# Mutating an antibody Fv against BH3262 of Halalkalibacterium halodurans

The target, BH3262, whose residues are cited without a chain label: MLNNTHKLGLLKDLLQGQDADQYMTLDQARQIDELTLAMMNDPNLSADVQATLESIQSKLEHNTSPFLASDVEQWLSELDHQ

The starting Fv, numbered sequentially along VH and along VL: VH: EVQLVESGGGLVKPGGSLKLSCTASGFTFSNNRMSWVRQTPEKRLEWVAFISAGGSEKYYPDTVKGRFTISRDNAENTLYLQMSSLKSEDTAIYYCARHQYFSFDYWGLGTTLTVSS VL: DIQMTQSPSSLSASLGGRVTITCKASQDIDGFLAWYQHKPGKGPRLLIHYDDTLQPGIPSRFSGSGSGRDYSFSISNLEPEDVATYYCLQKPKGKSFGAGTKLELK

A model of the two together, with the target as the first chain:
């Protein structure tokens, strides 16, 4: 909970900035990668949040930019239910 | 300290199969994406397989797609590379590497595959 | 896919000297380049990532710089343990390695 509050807010902000009409810079990609890795180090991480973070990392590795809006909407919905 | 130890290399004839293993320690293996990278006899480095932390996403370059399968056992902290339909061009030192978005930050010592008639 | 052109393929330099290795990308990679040291019988060792950021434990005599498509890696105050092959890597846009530079001491 406490370890996720600030990081989760930052991650959501970065993801929302990845709407289909926006260009993702490599600095933004680095920030998303670093945040997701830091959040995955939480020993209390739920399996659902871990699955969401892994999906974000995999799309980052496979897609150049920007993320698909449908992916972002799904991830934000999943992170909000936590 | 991060340690990655590969094993299972050897001499195989063309068309043969071999499974490589990599045992990980010093970090939370199940939280980390992993890759196999090989060094050819010409000393070129080539990425050959990626697997996500949970194992649900896997990617390969066209040169090995359909012949190589990466997998992991997070309970045993072990990464695998199943190779089939081996060609002489697959002769290389195979490294397992911890996969970060911007780099491969830790590598093992490597295990050698030789494909020769 | 991005090609990385690394030069020179080999070089020889004196102890205490300085060497520079270059990598040129076929497209703009926006500073996301890593440099590795590789010695026989060992795995590659990450020295520098994000173009110029040293990994923990790497001496400051190793440095990186560049922008756009053109990147350089330098070793100053060369020591005997620096004899190795050096590689650049661009990973976010296709996982492209340079062909390597073999460094020898005179």
């Amino acid at each position: 909970m406490l370890n996720n509050t600030h990081k989760l807010g930052l991650l959501k902000d970065l993801l929302q900035g990845q709407d289909a009409d926006q260009y993702m810079t490599l600095d933004q990609a680095r920030q998303i990668d670093e945040l997701t890795l830091a959040m995955m180090n939480d020993p209390n991480l739920s399996a659902d949040v871990q699955a969401t973070l892994e999906s974000i990392q995999s799309k980052l590795e496979h897609n150049t930019s920007p993320f698909l809006a449908s992916d972002v909407e799904q991830w934000l919905s999943e992170l909000d239910h936590q | 300290e991060v340690q990655l130890v590969e094993s299972g290399g050897g001499l195989v004839k063309p068309g043969g199969s071999l499974k490589l293993s990599c045992t990980a320690s010093g970090f939370t293996f199940s939280n980390n994406r992993m890759s196999w990278v090989r060094q050819t006899p010409e000393k070129r480095l080539e990425w050959v397989a990626f697997i996500s932390a949970g194992g649900s996403e896997k990617y390969y370059p066209d040169t090995v797609k359909g012949r190589f399968t990466i997998s992991r056992d997070n309970a045993e902290n072990t990464l695998y590379l199943q190779m089939s339909s081996l060609k002489s061009e697959d002769t290389a030192i195979y490294y397992c590497a911890r996969h970060q978005y911007f780099s491969f930050d830790y590598w093992g010592l490597g295990t050698t595959l030789t494909v020769s008639s | 896919d991005i090609q990385m052109t690394q030069s020179p393929s080999s070089l020889s330099a004196s102890l205490g000297g300085r060497v520079t290795i270059t990598c040129k990308a076929s497209q703009d990679i926006d500073g996301f380049l890593a440099w590795y040291q590789h010695k026989p019988g060992k795995g590659p060792r990450l020295l520098i990532h994000y173009d110029d950021t040293l990994q923990p434990g790497i001496p400051s005599r190793f440095s990186g710089s560049g922008s756009g498509r053109d990147y350089s890696f330098s070793i100053s105050n060369l020591e005997p343990e620096d004899v190795a092959t050096y590689y650049c890597l661009q990973k976010p846009k296709g996982k492209s390695f340079g062909a390597g530079t073999k460094l020898e001491l005179k």

All structures and outcomes here are computed rather than measured, so every statement about binding rests on a prediction of the interface.

## Round 1: VH S to W at position 52 and Y to F at position 59

The short version for this pair: likely much worse binding. In CDR-H2, VH S52 grazes S58 and VH Y59 rests against H62. The variant cannot be placed reliably, perhaps because tryptophan needs far more room than serine. The starting Fv remains the working design.

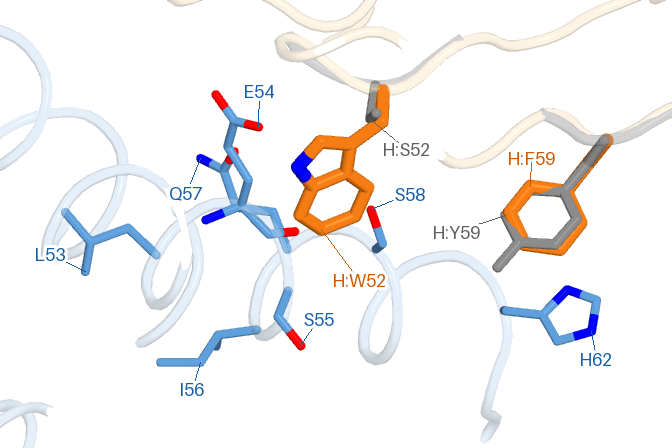
VH S to W at 52 and Y to F at 59, overlaid on the earlier pose near E54, S58 and H62, with old side chains gray, new ones orange and target residues blue. Only one of the repeated predictions is pictured each time, with dashes for its possible hydrogen bonds; the text follows the consensus of the predictions, so the two can differ.

## Round 2: VH G to R at position 54 and H to K at position 99

These mutations are predicted to destabilize the complex severely, and are discarded. The backbone of VH G54 hydrogen-bonds to the target's E54, as VH H99 in CDR-H3 does to E61. No dependable pose emerges for the variant, suggesting that positive charge alone does not suit these acidic sites.

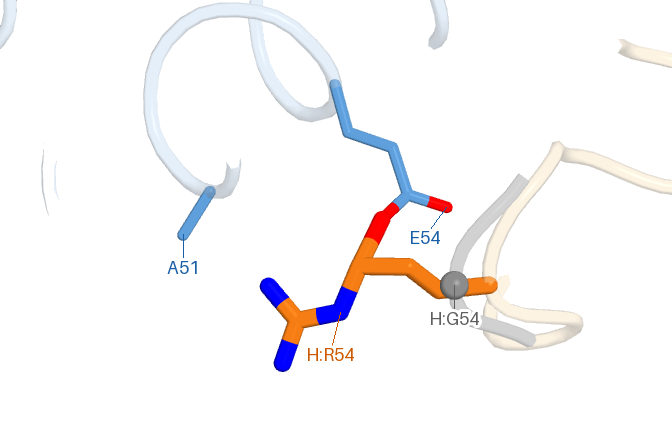
VH G to R at 54, near target A51 and E54.

## Round 3: VH A to V at position 53 and VL K to S at position 91

With these mutations, the Fv is expected to bind much more strongly, and it becomes the working design. VH V53 lies against E54, as alanine did. In CDR-L3, VL S91 gives up lysine's salt bridge to E61, but VL K95 forms one instead. Framework residue VH W47 also gains H62, and VH F102 gains D33. The benefit may come from this wider resettling.

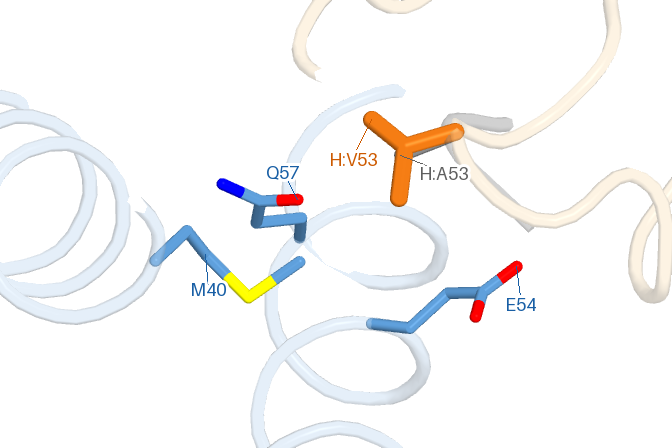
VH A to V at 53, near target M40, E54 and Q57.

## Round 4: VH R to H at position 33 and H to N at position 99, VL D to W at position 30

In short, binding is likely worse, and the working design stands. VH N99 preserves the hydrogen bond to E61, and VL W30 in CDR-L1 reaches Y23. However, VH R33 in CDR-H1 formed salt bridges with D33 and E61, whereas the shorter, mostly neutral histidine contacts only Q57. That loss plausibly outweighs the gains.

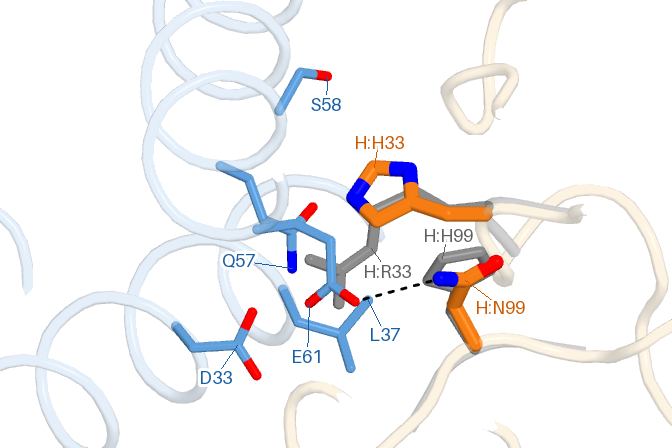
VH R to H at 33 and H to N at 99, near target D33, Q57 and E61.

## Round 5: VH F to L at position 50, VL D to K at position 30 and F to L at position 32

The computed outcome is a far less stable complex, so none is kept. VH F50 covers S58, E61 and H62, VL F32 covers L26 and A29, and VL D30 only brushes L26. Leucine may be unable to replace these broad rings, although the variant's pose is too uncertain to tell.

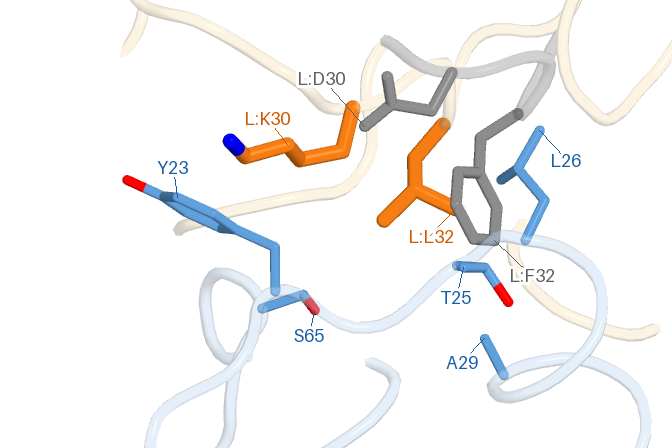
VL F to L at 32 and D to K at 30, near target Y23, L26 and A29.

## Round 6: VH Y to R at position 59 and VL F to W at position 32

So mutated, the Fv is predicted to bind less strongly, and the pair is dropped. VL W32 reaches the same L26 and A29 as phenylalanine. VH R59 keeps H62 and adds a hydrogen bond to S58, but sits near the target's K59, where repulsion may cancel the benefit.

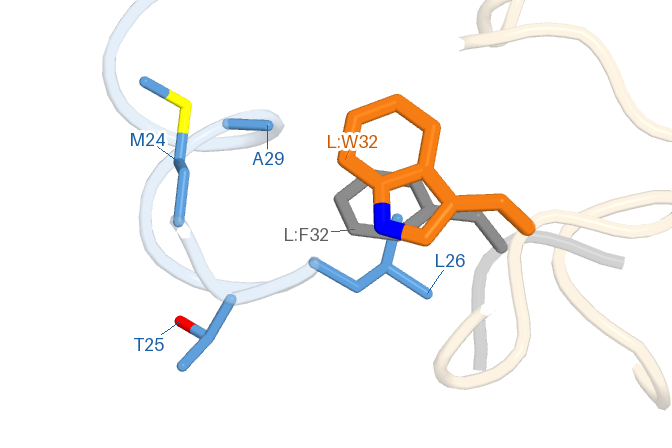
VL F to W at 32, near target L26 and A29.

## Round 7: VH E to M at position 57 and VL G to N at position 31

The short version is likely worse binding, and neither is retained. VH M57 lies against S58 as glutamate did, and VL N31 stays as marginal to L26 as glycine. The contacts do not explain the decline.

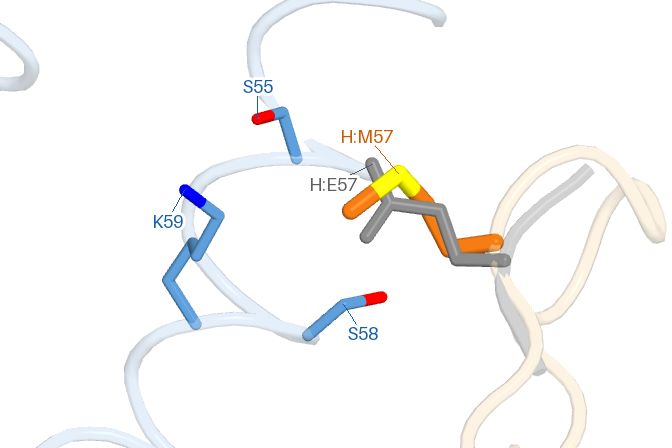
VH E to M at 57, near target S55, S58 and K59.

## Round 8: VH S to R at position 52 and VL S to G at position 91

This pair sharply destabilizes the modelled complex and is set aside. VL S91 scarcely meets E61, but VH S52 now nestles against E54 and hydrogen-bonds to it. The variant has no trustworthy pose; arginine, like tryptophan, may be too large here.

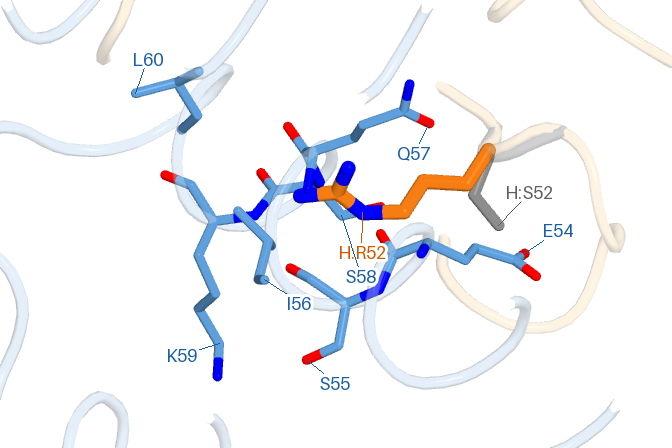
VH S to R at 52, overlaid on the earlier pose near target E54, Q57 and S58.

## Round 9: VH E to D at position 57 and VL F to E at position 32

An Fv carrying this pair is expected to bind far more weakly, leaving the working design unchanged. VH D57 hydrogen-bonds to S58 but brings its negative charge close to E54. VL E32 loses A29 and nearly loses L26, a hydrophobic patch that probably disfavors a carboxylate. New contacts from VH Y101 to D33 and E34 do not compensate.

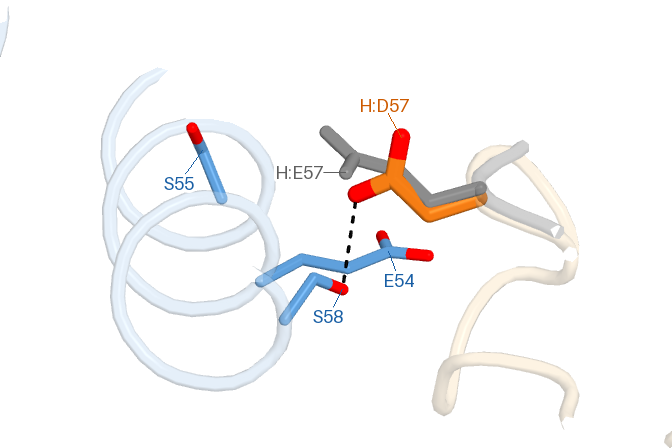
VH E to D at 57, near target E54, S55 and S58.

## Round 10: VH Q to R at position 100 and VL P to A at position 92

In brief, binding is likely better, and both enter the working design. VH R100 lightly reaches D33 and L37, where glutamine had no lasting contact. VL P92 leaned on E61, whereas VL A92 hydrogen-bonds through its backbone to T64, and VL G94 gains a backbone bond with H62. Removing proline frees an amide and loosens the backbone, which may let CDR-L3 pair with this stretch.

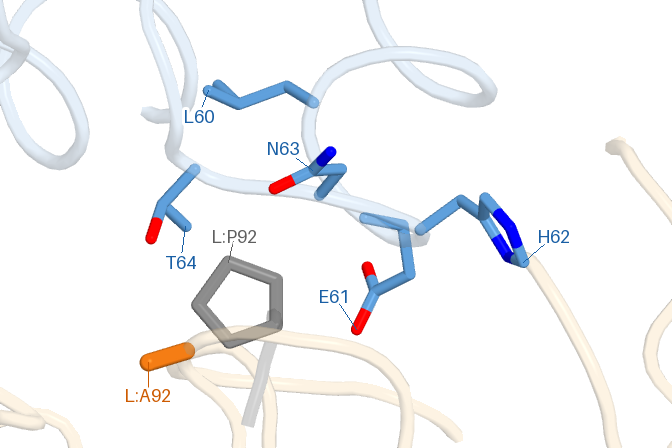
VL P to A at 92, near target E61, H62 and T64.

## Round 11: VH Y to T at position 59 and VL F to Y at position 32

The predicted outcome is a greatly destabilized complex, and both are discarded. VH Y59 contacts S58 and H62, while VL F32 sits among T25, L26, A29 and T64. The variant cannot be positioned with confidence. An added hydroxyl may fit poorly at VL 32, though the lost VH ring could also matter.

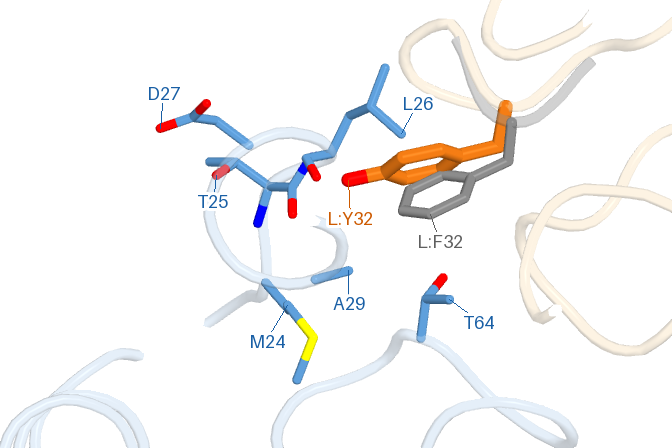
VL F to Y at 32, overlaid on the earlier pose near target T25, L26, A29 and T64.

## Round 12: VH N to S at position 31, V to P at position 53 and F to L at position 102

With these mutations, the Fv is predicted to bind more strongly, and all are carried forward. VH S31 keeps asparagine's hydrogen bond to N41 and adds one to the M40 backbone. VH P53 retains E54 and also reaches M40. VH L102 holds D33 and L60 but relinquishes A29 and E61. Closer engagement of M40 may account for the gain, though no mutation is isolated.

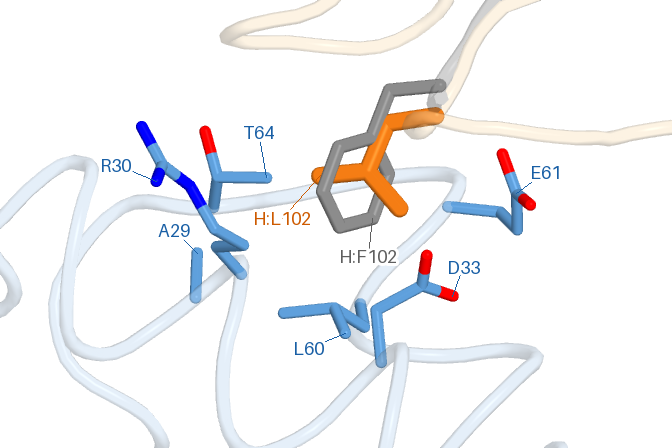
VH F to L at 102, near target A29, D33, L60 and E61.

## Round 13: VH S to A at position 52 and L to I at position 102, VL F to Y at position 32

The short version for this set: likely much worse binding, so it is dropped. VH A52 lacks the hydroxyl to bond with E54, VH I102 withdraws from D33 and L60, and VL Y32 keeps L26 but loses A29 and T64. Each chemically modest change sheds contacts, suggesting closely fitted sites.

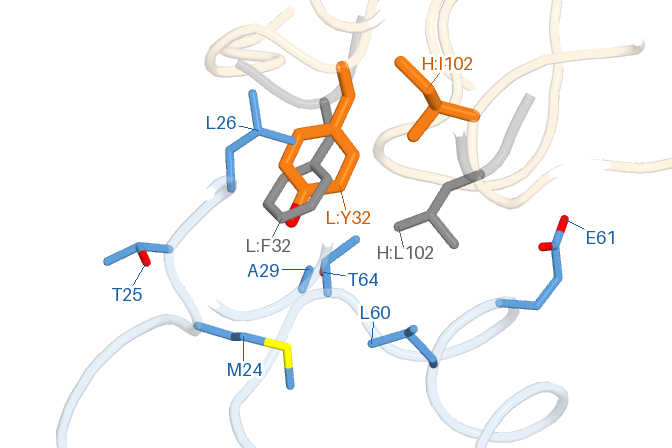
VL F to Y at 32 and VH L to I at 102, near target L26, A29, L60 and T64.

## Round 14: VL D to T at position 30 and Y to V at position 50

These mutations are computed to destabilize the complex substantially and are not kept. VL T30 only skims L26, as aspartate did. In CDR-L2, VL V50 still meets L26 and the target's R30, while VL F32 loses A29. Valine presumably covers less surface than tyrosine, but the contacts only partly explain so large a decline.

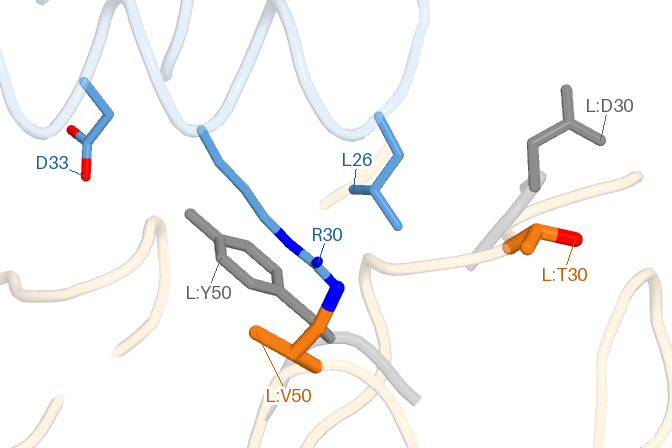
VL Y to V at 50 and D to T at 30, near target L26, R30 and D33.

## Round 15: VH F to Y at position 50, Y to F at position 101 and L to P at position 102

Mutated this way, the Fv is expected to bind less strongly, and the working design stands. VH Y50 adds a hydrogen bond to S58, and VH F101 spreads over A29, D33, L60, E61 and T64, where tyrosine only grazed D33. Yet VH P102 disengages, VH R100 leaves L37, and VH S31 loosens from M40 and N41. Proline may reshape CDR-H3 at too high a cost.

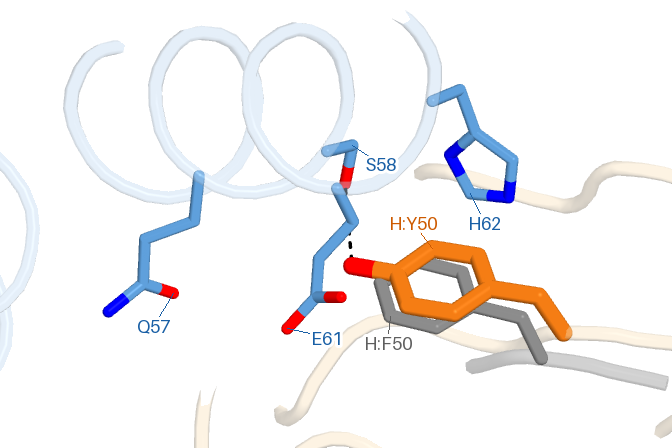
VH F to Y at 50, near target S58, E61 and H62.

## Round 16: VH Y to S at position 59 and VL A to V at position 92

In short, binding is likely about the same, and neither is adopted. VH S59 trades ring contact with H62 for a hydrogen bond. VL V92 preserves the backbone-to-backbone bond with T64, consistent with the main chain mattering most there.

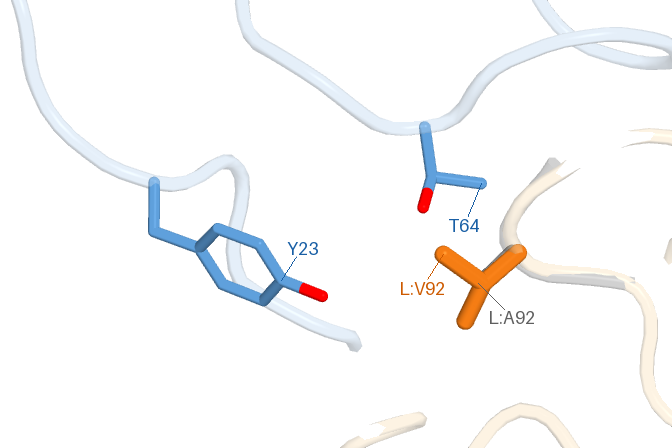
VL A to V at 92, near target Y23 and T64.

## Round 17: VH R to I at position 100 and L to V at position 102

The modelled outcome is a much less stable complex, and the pair is discarded. VH I100 abandons L37, and VH V102 exchanges D33 and L60 for E61. Both residues branch close to the backbone and may lack the reach of those they replace.

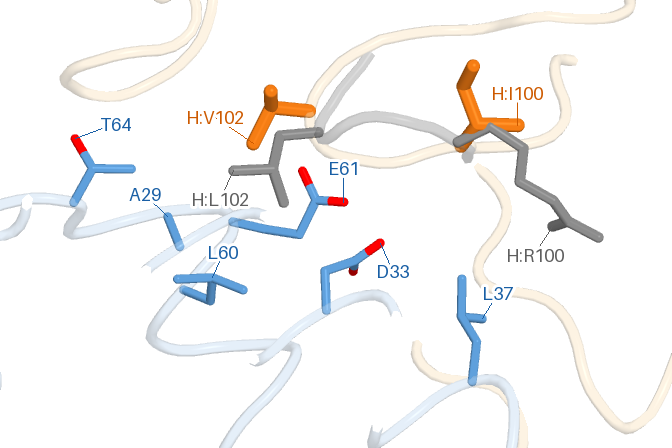
VH L to V at 102 and R to I at 100, near target D33, L37, L60 and E61.

## What the predictions favor against BH3262

The best design is that of round 12, predicted to bind far better than the start through a confidently modelled interface. It carries VH S31, P53, R100 and L102 with VL S91 and A92.

Its sequence is: VH: EVQLVESGGGLVKPGGSLKLSCTASGFTFSSNRMSWVRQTPEKRLEWVAFISPGGSEKYYPDTVKGRFTISRDNAENTLYLQMSSLKSEDTAIYYCARHRYLSFDYWGLGTTLTVSS VL: DIQMTQSPSSLSASLGGRVTITCKASQDIDGFLAWYQHKPGKGPRLLIHYDDTLQPGIPSRFSGSGSGRDYSFSISNLEPEDVATYYCLQSAKGKSFGAGTKLELK

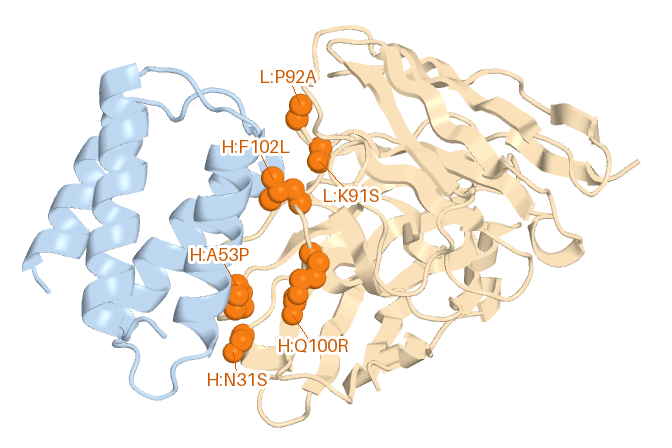
The final complex, with the target pale blue, the Fv pale orange and side chains that differ from the start as orange spheres.

Because mutations always came in groups, preferences at single positions are inferences. The predictions favor precisely placed partners for the target's acids: VH R33 for D33 and E61, VH H99 and VL K95 for E61, and small residues (VH S52, G54 and S56) hydrogen-bonding to E54.

Around these, they favor aromatic rings at VH W47 and F50 against H62, and at VL F32 and Y50 against L26. VH L102 suits L60, VH R100 reaches L37, and VH S31 and P53 fit against M40. VL 92 appears to need a backbone free to bond with T64, with alanine or valine tolerated.

The predictions disfavor variants that replace VH S52 or VL F32, even conservatively, or put isoleucine, valine or proline at VH 102. Like charges close to the target's E54 or K59 also appear best avoided, even when they bring a new hydrogen bond.